The target was a bacterial dihydrofolate reductase.

Target sequence: MDKLTISIIAAIGSNRELGKDNKLLWHIPEDLKRFKELTLNHPVIMGRKTFESIGHVLHGRTNIVVTRDKNYQMEGCLVAHSLEDAIKLAKGMPAGAESGSAIVGKEIFIIGGGQIYQQAINIADKLYLTVVKGKYEADTFFPDYSRFKTIISQKTYEDNRYDCTFLELKV

Starting minibinder, 69 residues: MSPYDEFGLDRYELAAGVYRVSKKAKDEEEFVELLFEWKRRKLKEDGIEASDEAIYENAQQIGELHYLQ

Structure prediction before any mutation:
């Protein structure tokens, strides 16, 4: 069996803020481009609320939605009823439904939300963070990620609205 | 506010419609045109009043997000 890399990708504030009232806190086009570049041609796993916040199936990626609702269906997505089952589905699928390519060098991306991140933080191999400088009002927070001690990459980004650090971390 | 919340369409039907349009469209320009036509028809079927201008602007916003992400 080929080794599967389980990666988490998230945007957070300085105090690990994720969201408020089931909405993302930031719209940062450069972060969205980075997200796409990293996840394109890979399976993505998300909770139902995160899918609803995104609003559409992410092109070029196998979309797996985790929900306890046994009747939930969404055209263009696979549905799993636990994170564990979602990971099993990701292992058996091509990297992206529209790519048509065989699975190679398998990396899967857990893209949120807070409950899914909480479950994933202790099993993930890599962490891709966008840290948006500042304090933000939030009711949802990213889990403690102190176990990811090795910085693979760090790059700053600044535009008219936001000052960000793009981090790649591993255990 | 997400452009997916505008007009009060059922979010699951909207996501499915966007998906189907995305499979047909060859680029963002065609995506916006096809999504506009799909949304105009769907809003009419659901009895939701909206001007063509508002529907088209909304389709542009969705297209931007879809192709950026």
């Amino acid at each position: 069996m080929d080794k599967l890399t389980i990666s988490i990708i998230a945007a957070i504030g300085s105090n690990r803020e994720l969201g408020k009232d089931n909405k993302l806190l930031w719209h940062i086009p450069e972060d969205l481009k980075r997200f796409k570049e990293l996840t394109l041609n890979h399976p993505v796993i998300m909770g139902r609320k995160t899918f609803e916040s995104i609003g559409h199936v992410l092109h070029g990626r196998t979309n797996i939605v985790v929900t306890r609702d046994k009747n939930y269906q969404m055209e263009g997505c696979l549905v799993a009823h636990s994170l564990e089952d979602a990971i099993k589905l990701a292992k058996g699928m091509p990297a992206g439904a529209e790519s048509g390519s065989a699975i190679v060098g398998k990396e899967i991306f857990i893209i949120g939300g807070g409950q899914i991140y909480q479950q994933a933080i202790n099993i993930a191999d890599k962490l891709y963070l966008t840290v948006v400088k500042g304090k933000y009002e939030a009711d949802t927070f990213f889990p403690d990620y102190s176990r990811f001690k090795t910085i693979i990459s760090q790059k700053t980004y600044e535009d008219n609205r936001y000052d960000c650090t793009f981090l790649e971390l591993k255990v | 506010m997400s452009p997916y919340d505008e007009f009060g369409l059922d979010r699951y039907e909207l996501a499915a419609g966007v998906y189907r349009v995305s499979k047909k469209a060859k680029d963002e320009e065609e995506f916006v045109e096809l999504l506009f036509e799909w949304k105009r028809r769907k809003l009419k079927e659901d009895g939701i009043e909206a001007s063509d201008e508002a529907i088209y602007e909304n389709a542009q916003q969705i297209g931007e997000l879809h192709y950026l992400q």

All structures and binding outcomes described here were computed predictions, and none was measured.

The first variant, Tyr19His in the binder's first helix, was a large predicted regression from the starting design. Tyr19 had rested against the target's Val57, Glu75 and Gly76, and with histidine the binder could no longer be placed with confidence. The smaller, more polar ring probably could not cover those loop residues as tyrosine had. The starting design remained the current lead.

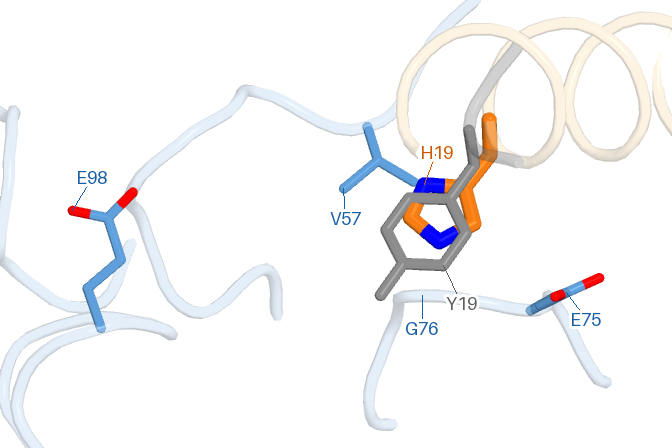
Tyr19His, with the old side chain in gray, the new one in orange, and target Val57, Glu75, Gly76 and Glu98 in blue. Only one of the repeated predictions is pictured each time, with dashes for its possible hydrogen bonds; the text counts only contacts that most of the models share.

The Ala15Ile variant was a keeper, predicted to bind the target better. Alanine, also in the first helix, had touched the target's Phe51 and Met74; isoleucine kept both and reached Glu52 and Gly55 as well. A larger hydrophobic side chain apparently filled space that the methyl group had left open beside the nonpolar Phe51 and Met74. This variant became the current lead.

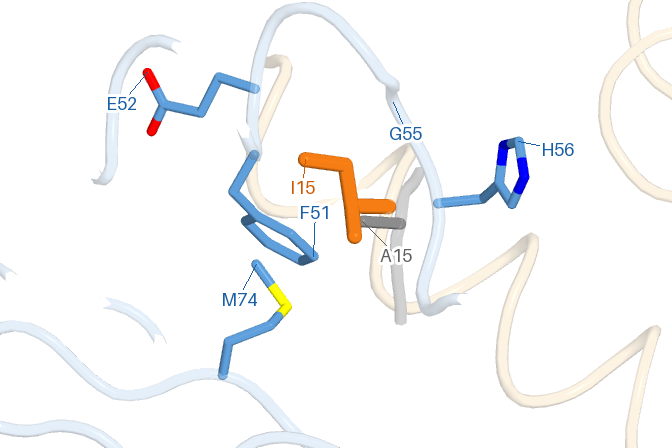
Ala15Ile among target Phe51, Glu52, Gly55, His56 and Met74.

The computed outcome of Ala16Gly was a loss, and alanine stayed. Either residue only grazed the target's Met74, so the contacts did not explain the difference. Glycine's flexible backbone may have made the binder's first helix less stable.

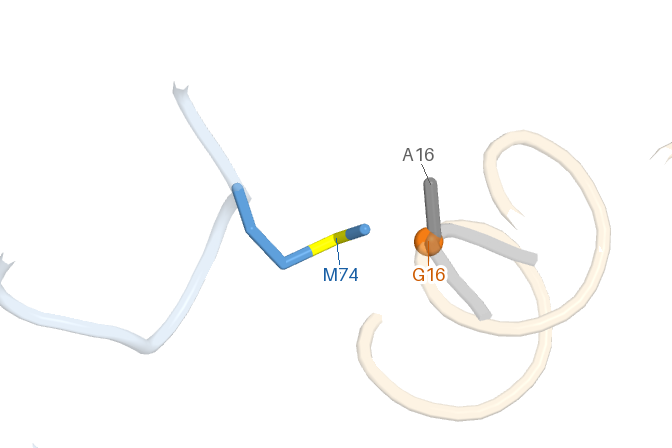
Ala16Gly beside target Met74.

Tyr19Thr was expected to weaken binding greatly. No reliable bound arrangement emerged once the ring lying against the target's Val57, Glu75 and Gly76 was gone. Threonine is short and branches close to the backbone, so, like histidine, it probably offered too little surface to span them.

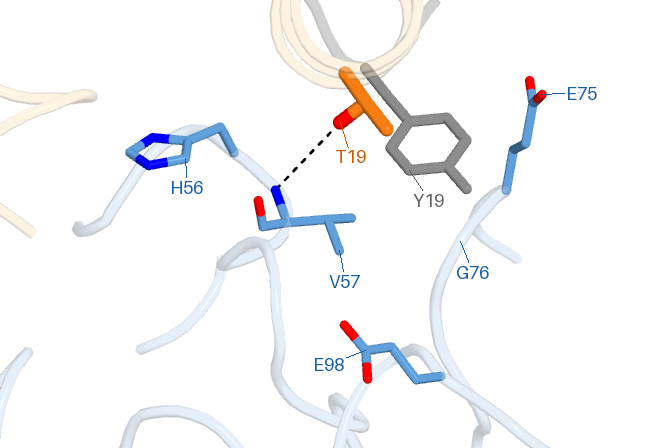
Tyr19Thr with target His56, Val57, Glu75 and Gly76.

In terms of modelled binding, Tyr4Phe with Gln69Glu was a step backward from the current lead. In the binder's opening loop, Phe4 still lay against the target's Gly55 and His56 but lacked tyrosine's hydrogen bond to His56. At the binder's C-terminus, Glu69 preserved glutamine's packing with target Leu32, its hydrogen bond to His56 and its backbone hydrogen bond to Arg61. Elsewhere, binder His66 gained a hydrogen bond to target His56 and contact with His59, while binder Leu68 lost touch with target Pro29. This variant alone could not show which replacement was responsible.

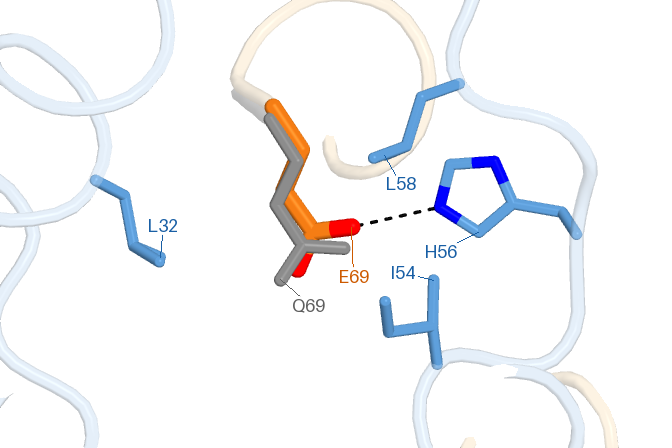
Gln69Glu with target Leu32, Ile54, His56 and Leu58.

Tyr4Phe on its own gave essentially no predicted change from the current lead and was not carried forward. The ring stayed against the target's Gly55 and His56, and a new hydrogen bond from binder His66 to target His56 may have offset the one lost with the hydroxyl. The hydroxyl thus looked dispensable, which pointed to Gln69Glu, perhaps through its added negative charge, as the likelier cause of the preceding loss.

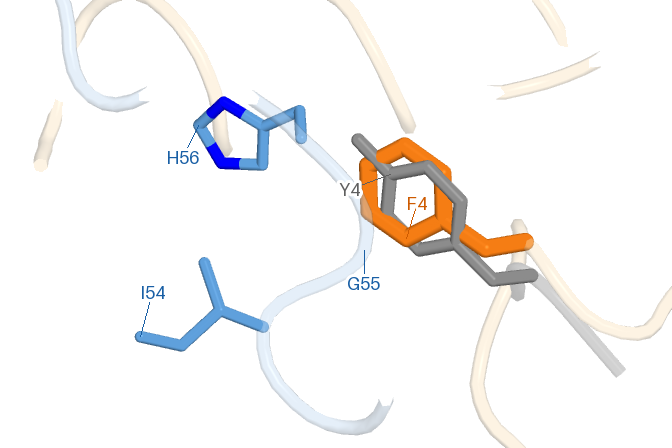
Tyr4Phe beside target Ile54, Gly55 and His56.

The variant combining Tyr19Gly and Arg20His was dropped, with far worse predicted binding. Glycine removed the side chain that had met the target's Val57, Glu75 and Gly76. Histidine, shorter than arginine and mostly uncharged, replaced a residue that had lain against target Glu75 and formed a salt bridge with it. The resulting complex was too uncertain to interpret. Given the earlier results at position 19, losing tyrosine could have been enough, so the cost of Arg20His remained unknown.

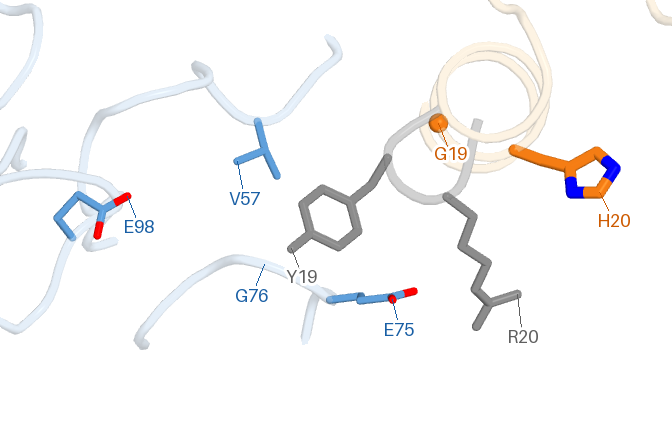
Tyr19Gly and Arg20His with target Val57, Glu75, Gly76 and Glu98.

The outcome of Tyr4Leu with Tyr67Trp was a loss in predicted engagement of the target. Leu4 kept contact with target Gly55 but neither packed against His56 nor hydrogen-bonded to it. In the binder's third helix, Trp67 made the same backbone hydrogen bond to target Lys36 as tyrosine had, and binder His66 picked up contact with target His59. Removing the ring at position 4 was a plausible cause, although the bulkier tryptophan could not be excluded.

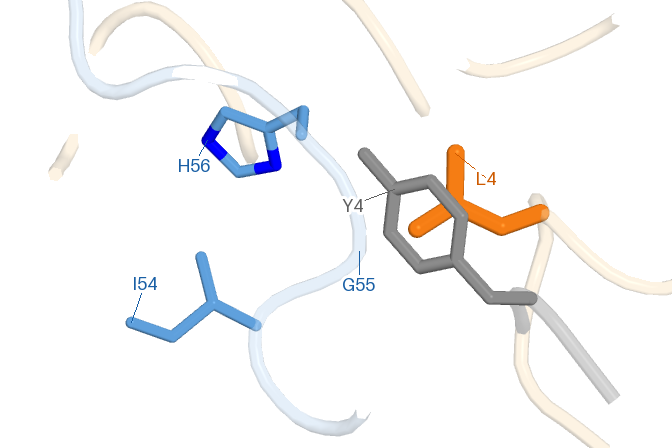
Tyr4Leu beside target Ile54, Gly55 and His56.

The prediction for Arg11Leu was that it weakened binding sharply. From the first helix, arginine had hydrogen-bonded to the backbone of the target's Glu52; with leucine, the binder had no dependable position on the target. Leucine has neither arginine's reach nor a side-chain hydrogen bond donor, which suggested that this polar link helped to locate the helix.

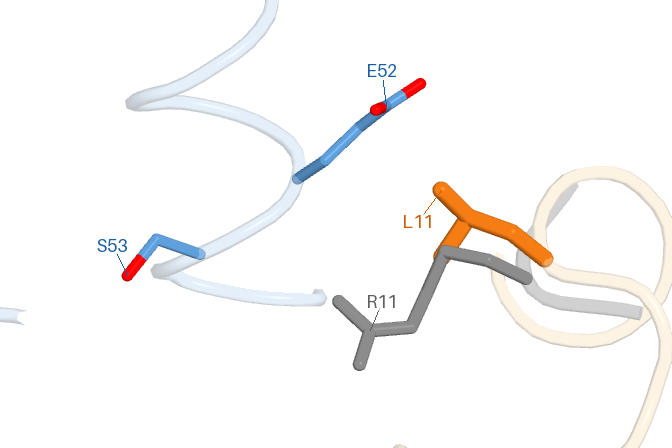
Arg11Leu, with the variant laid onto the earlier design's pose, near target Glu52 and Ser53.

For computed binding, Gln69Asn was a long step backward. Glutamine had lain against the target's Leu32, hydrogen-bonded to His56 and made a backbone hydrogen bond to Arg61, whereas the asparagine variant yielded no trustworthy complex. Asparagine carries the same amide on a chain shorter by a methylene, so reach seemed to matter at this end of the binder.

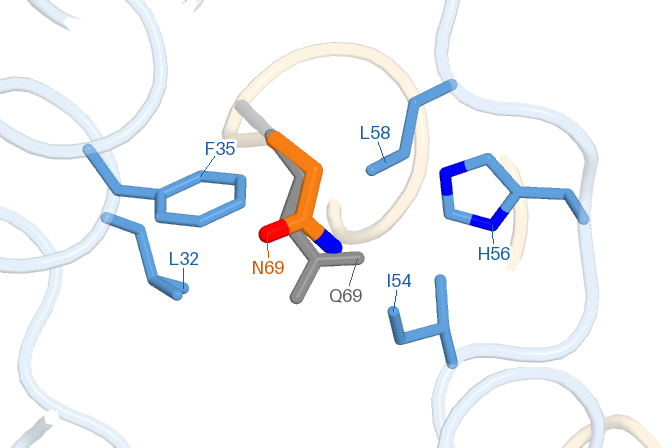
Gln69Asn with target Leu32, Phe35, Ile54, His56 and Leu58.

Ala16Gln was a predicted improvement on the current lead. Where alanine had only brushed the target's Met74, glutamine settled against Met74 and Glu75 and hydrogen-bonded to both the backbone and the side chain of Glu75. Its length and neutral amide appeared to suit a loop offering nonpolar surface next to polar partners. Gln16 was carried forward with Ile15.

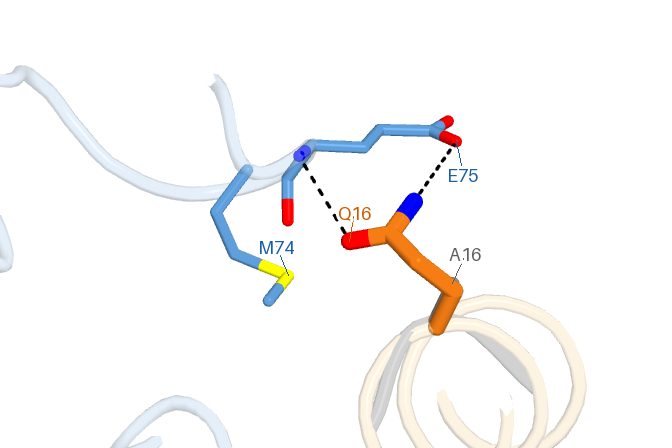
Ala16Gln beside target Met74 and Glu75.

The His66Tyr variant was kept, as it bound better in the model. Histidine in the third helix had leaned on the target's His56, and tyrosine extended that packing to His59. Tyrosine's side chain probably had a suitable size and shape to bridge these target histidines. The current lead now carried Ile15, Gln16 and Tyr66.

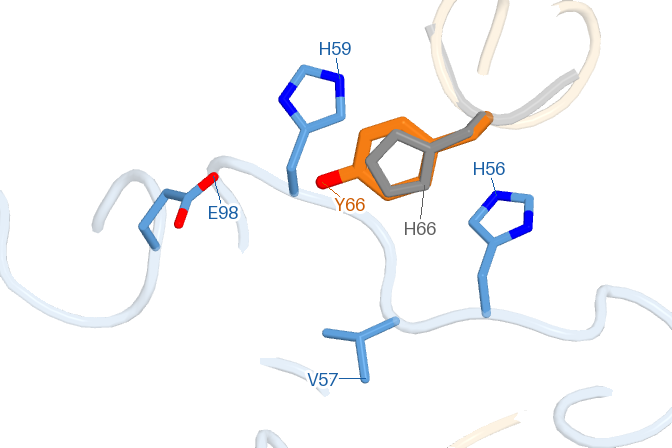
His66Tyr with target His56, Val57, His59 and Glu98.

The modelled outcome of Gln16Lys with Tyr66Gln was a large loss. Lys16 still touched the target's Met74 but gave up the packing and hydrogen bonds with Glu75, despite its complementary charge. Gln66 retained target His56 and lost His59. Each replacement undid contacts that had accompanied an earlier gain, and their shares of the loss could not be separated.

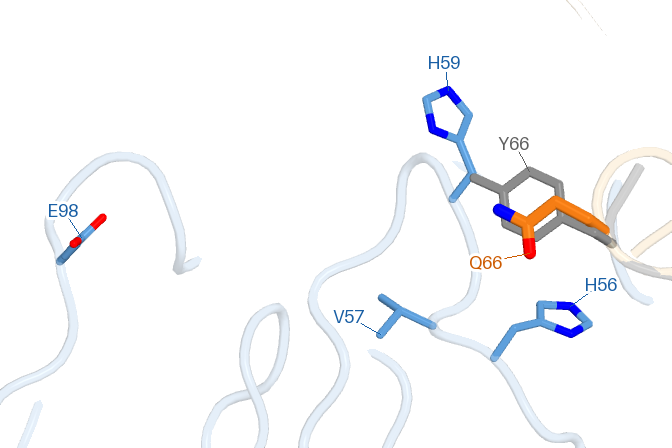
Tyr66Gln with target His56, Val57, His59 and Glu98.

Tyr4Ile together with Leu65Arg was expected to weaken binding. Ile4 made no lasting contact with the target, whereas tyrosine had engaged Gly55 and His56. Position 65 in the third helix stayed peripheral: leucine had skimmed target His27, Leu32 and His56, and arginine skimmed Ile54 and His56. The result again fitted a preference for an aromatic ring at position 4, though the new charge at 65 might also have contributed.

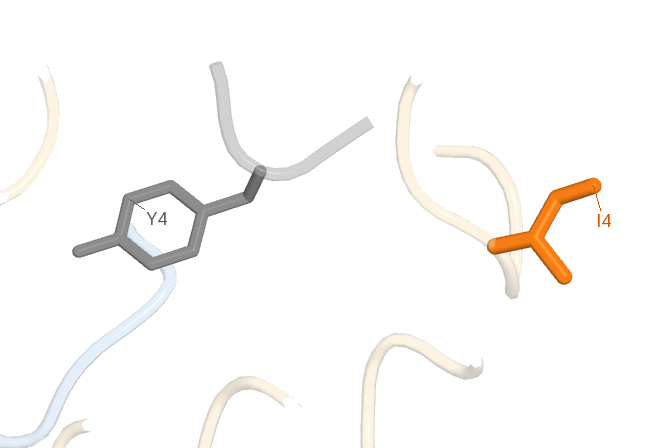
Tyr4Ile, with the old binder laid onto the new pose and no target residue close enough to be drawn.

In terms of predicted binding, Ser2Ala with Tyr67Asn fell far behind the current lead. Ala2 lost serine's faint contact with the target's Ser53, while Asn67 kept the backbone hydrogen bond to target Lys36. The binder's N-terminal contacts also shifted: its Met1 came to rest on target Glu52, and its Tyr4 lost hold of target Gly55 and His56. That rearrangement might account for the result, but either replacement could have set it off.

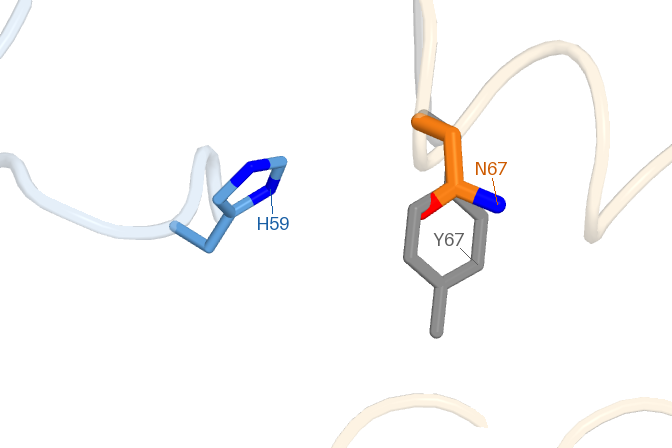
Tyr67Asn near target His59.

Tyr66Trp was a predicted regression from the current lead, and tyrosine stayed. From the binder's third helix, tryptophan lay against the target's His56 and His59 just as tyrosine had, so the contacts did not explain the loss. Its bulkier double ring may have fitted this target loop less comfortably than tyrosine's single ring.

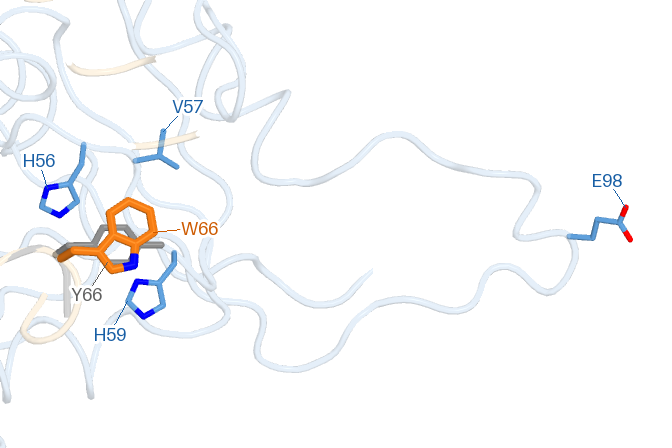
Tyr66Trp with target His56, Val57, His59 and Glu98.

The Leu9Ile variant brought no clear gain or loss in computed binding, and leucine was retained. Neither side chain at this binder loop position made persistent contact with the target, consistent with a mild exchange between similar hydrophobic residues outside the interface.

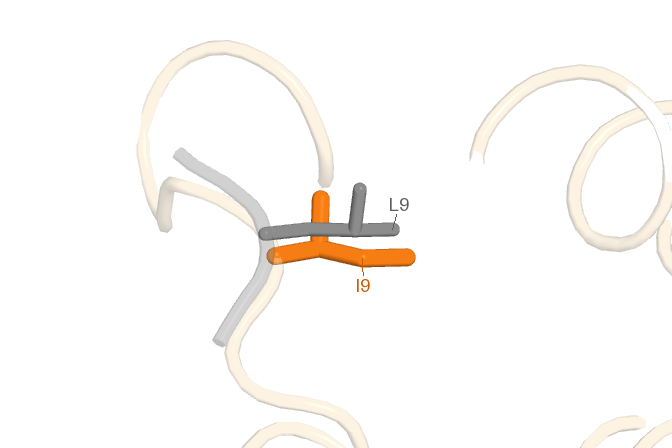
Leu9Ile, with no target residue near enough to be drawn.

The outcome of Val18Ile with Gly63Ala was an improvement in predicted binding, and this variant became the current lead. In the first helix, valine had grazed the target's His56, and isoleucine lightly touched Gly55 as well. Position 63 in the third helix had no stable target contact before or after. Binder Tyr4 lost its packing against target His56, and binder Gln69 lost its hydrogen bond to that residue, so the contacts did not account for the gain. Alanine may have steadied its helix, or isoleucine may have improved the binder's internal packing, but neither was tried alone.

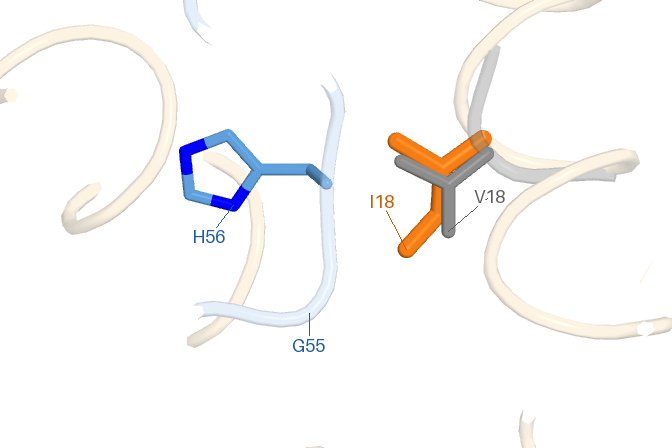
Val18Ile beside target Gly55 and His56.

The best design overall carried Ala15Ile, Ala16Gln, Val18Ile, Gly63Ala and His66Tyr. It was predicted to bind far better than the starting design, with a confidently modelled interface.

Final sequence: MSPYDEFGLDRYELIQGIYRVSKKAKDEEEFVELLFEWKRRKLKEDGIEASDEAIYENAQQIAELYYLQ

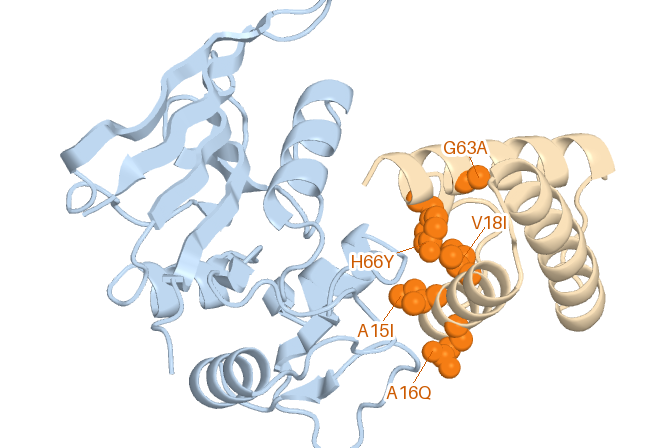
The whole final complex, with the target in pale blue, the binder in pale orange and the side chains that differ from the start as orange spheres.

The predictions favored a binder that held this target through its first and third helices and both ends of its chain. In the first helix, they favored arginine at 11 to reach the backbone of target Glu52, a substantial hydrophobic residue such as isoleucine at 15 against Phe51 and Met74, glutamine at 16 to meet Met74 and the Glu75 backbone, and tyrosine at 19 across Val57, Glu75 and Gly76. In the final design, binder Tyr12 also lay along target Tyr72, Gln73 and Met74, and binder Arg20 formed a salt bridge with target Glu75, though neither position was tested in isolation.

Around the target's His56 and His59, the predictions favored an aromatic ring at binder position 4, where tyrosine and phenylalanine fared alike, and tyrosine at 66. Binder Tyr67 supplied a backbone hydrogen bond to target Lys36, while binder Leu68 and Gln69 covered target Leu32, with Gln69 also linked through a backbone hydrogen bond to target Arg61. Binder Ile18 and Ala63 were favored as a pair despite little direct contact.

The predictions disfavored smaller residues at binder position 19, leucine at 11, glycine at 16, tryptophan in place of tyrosine at 66 and a shortened side chain at 69. Less certainly, because they came with other replacements, they also disfavored aliphatic residues at 4, lysine at 16, glutamine at 66 and glutamate at 69.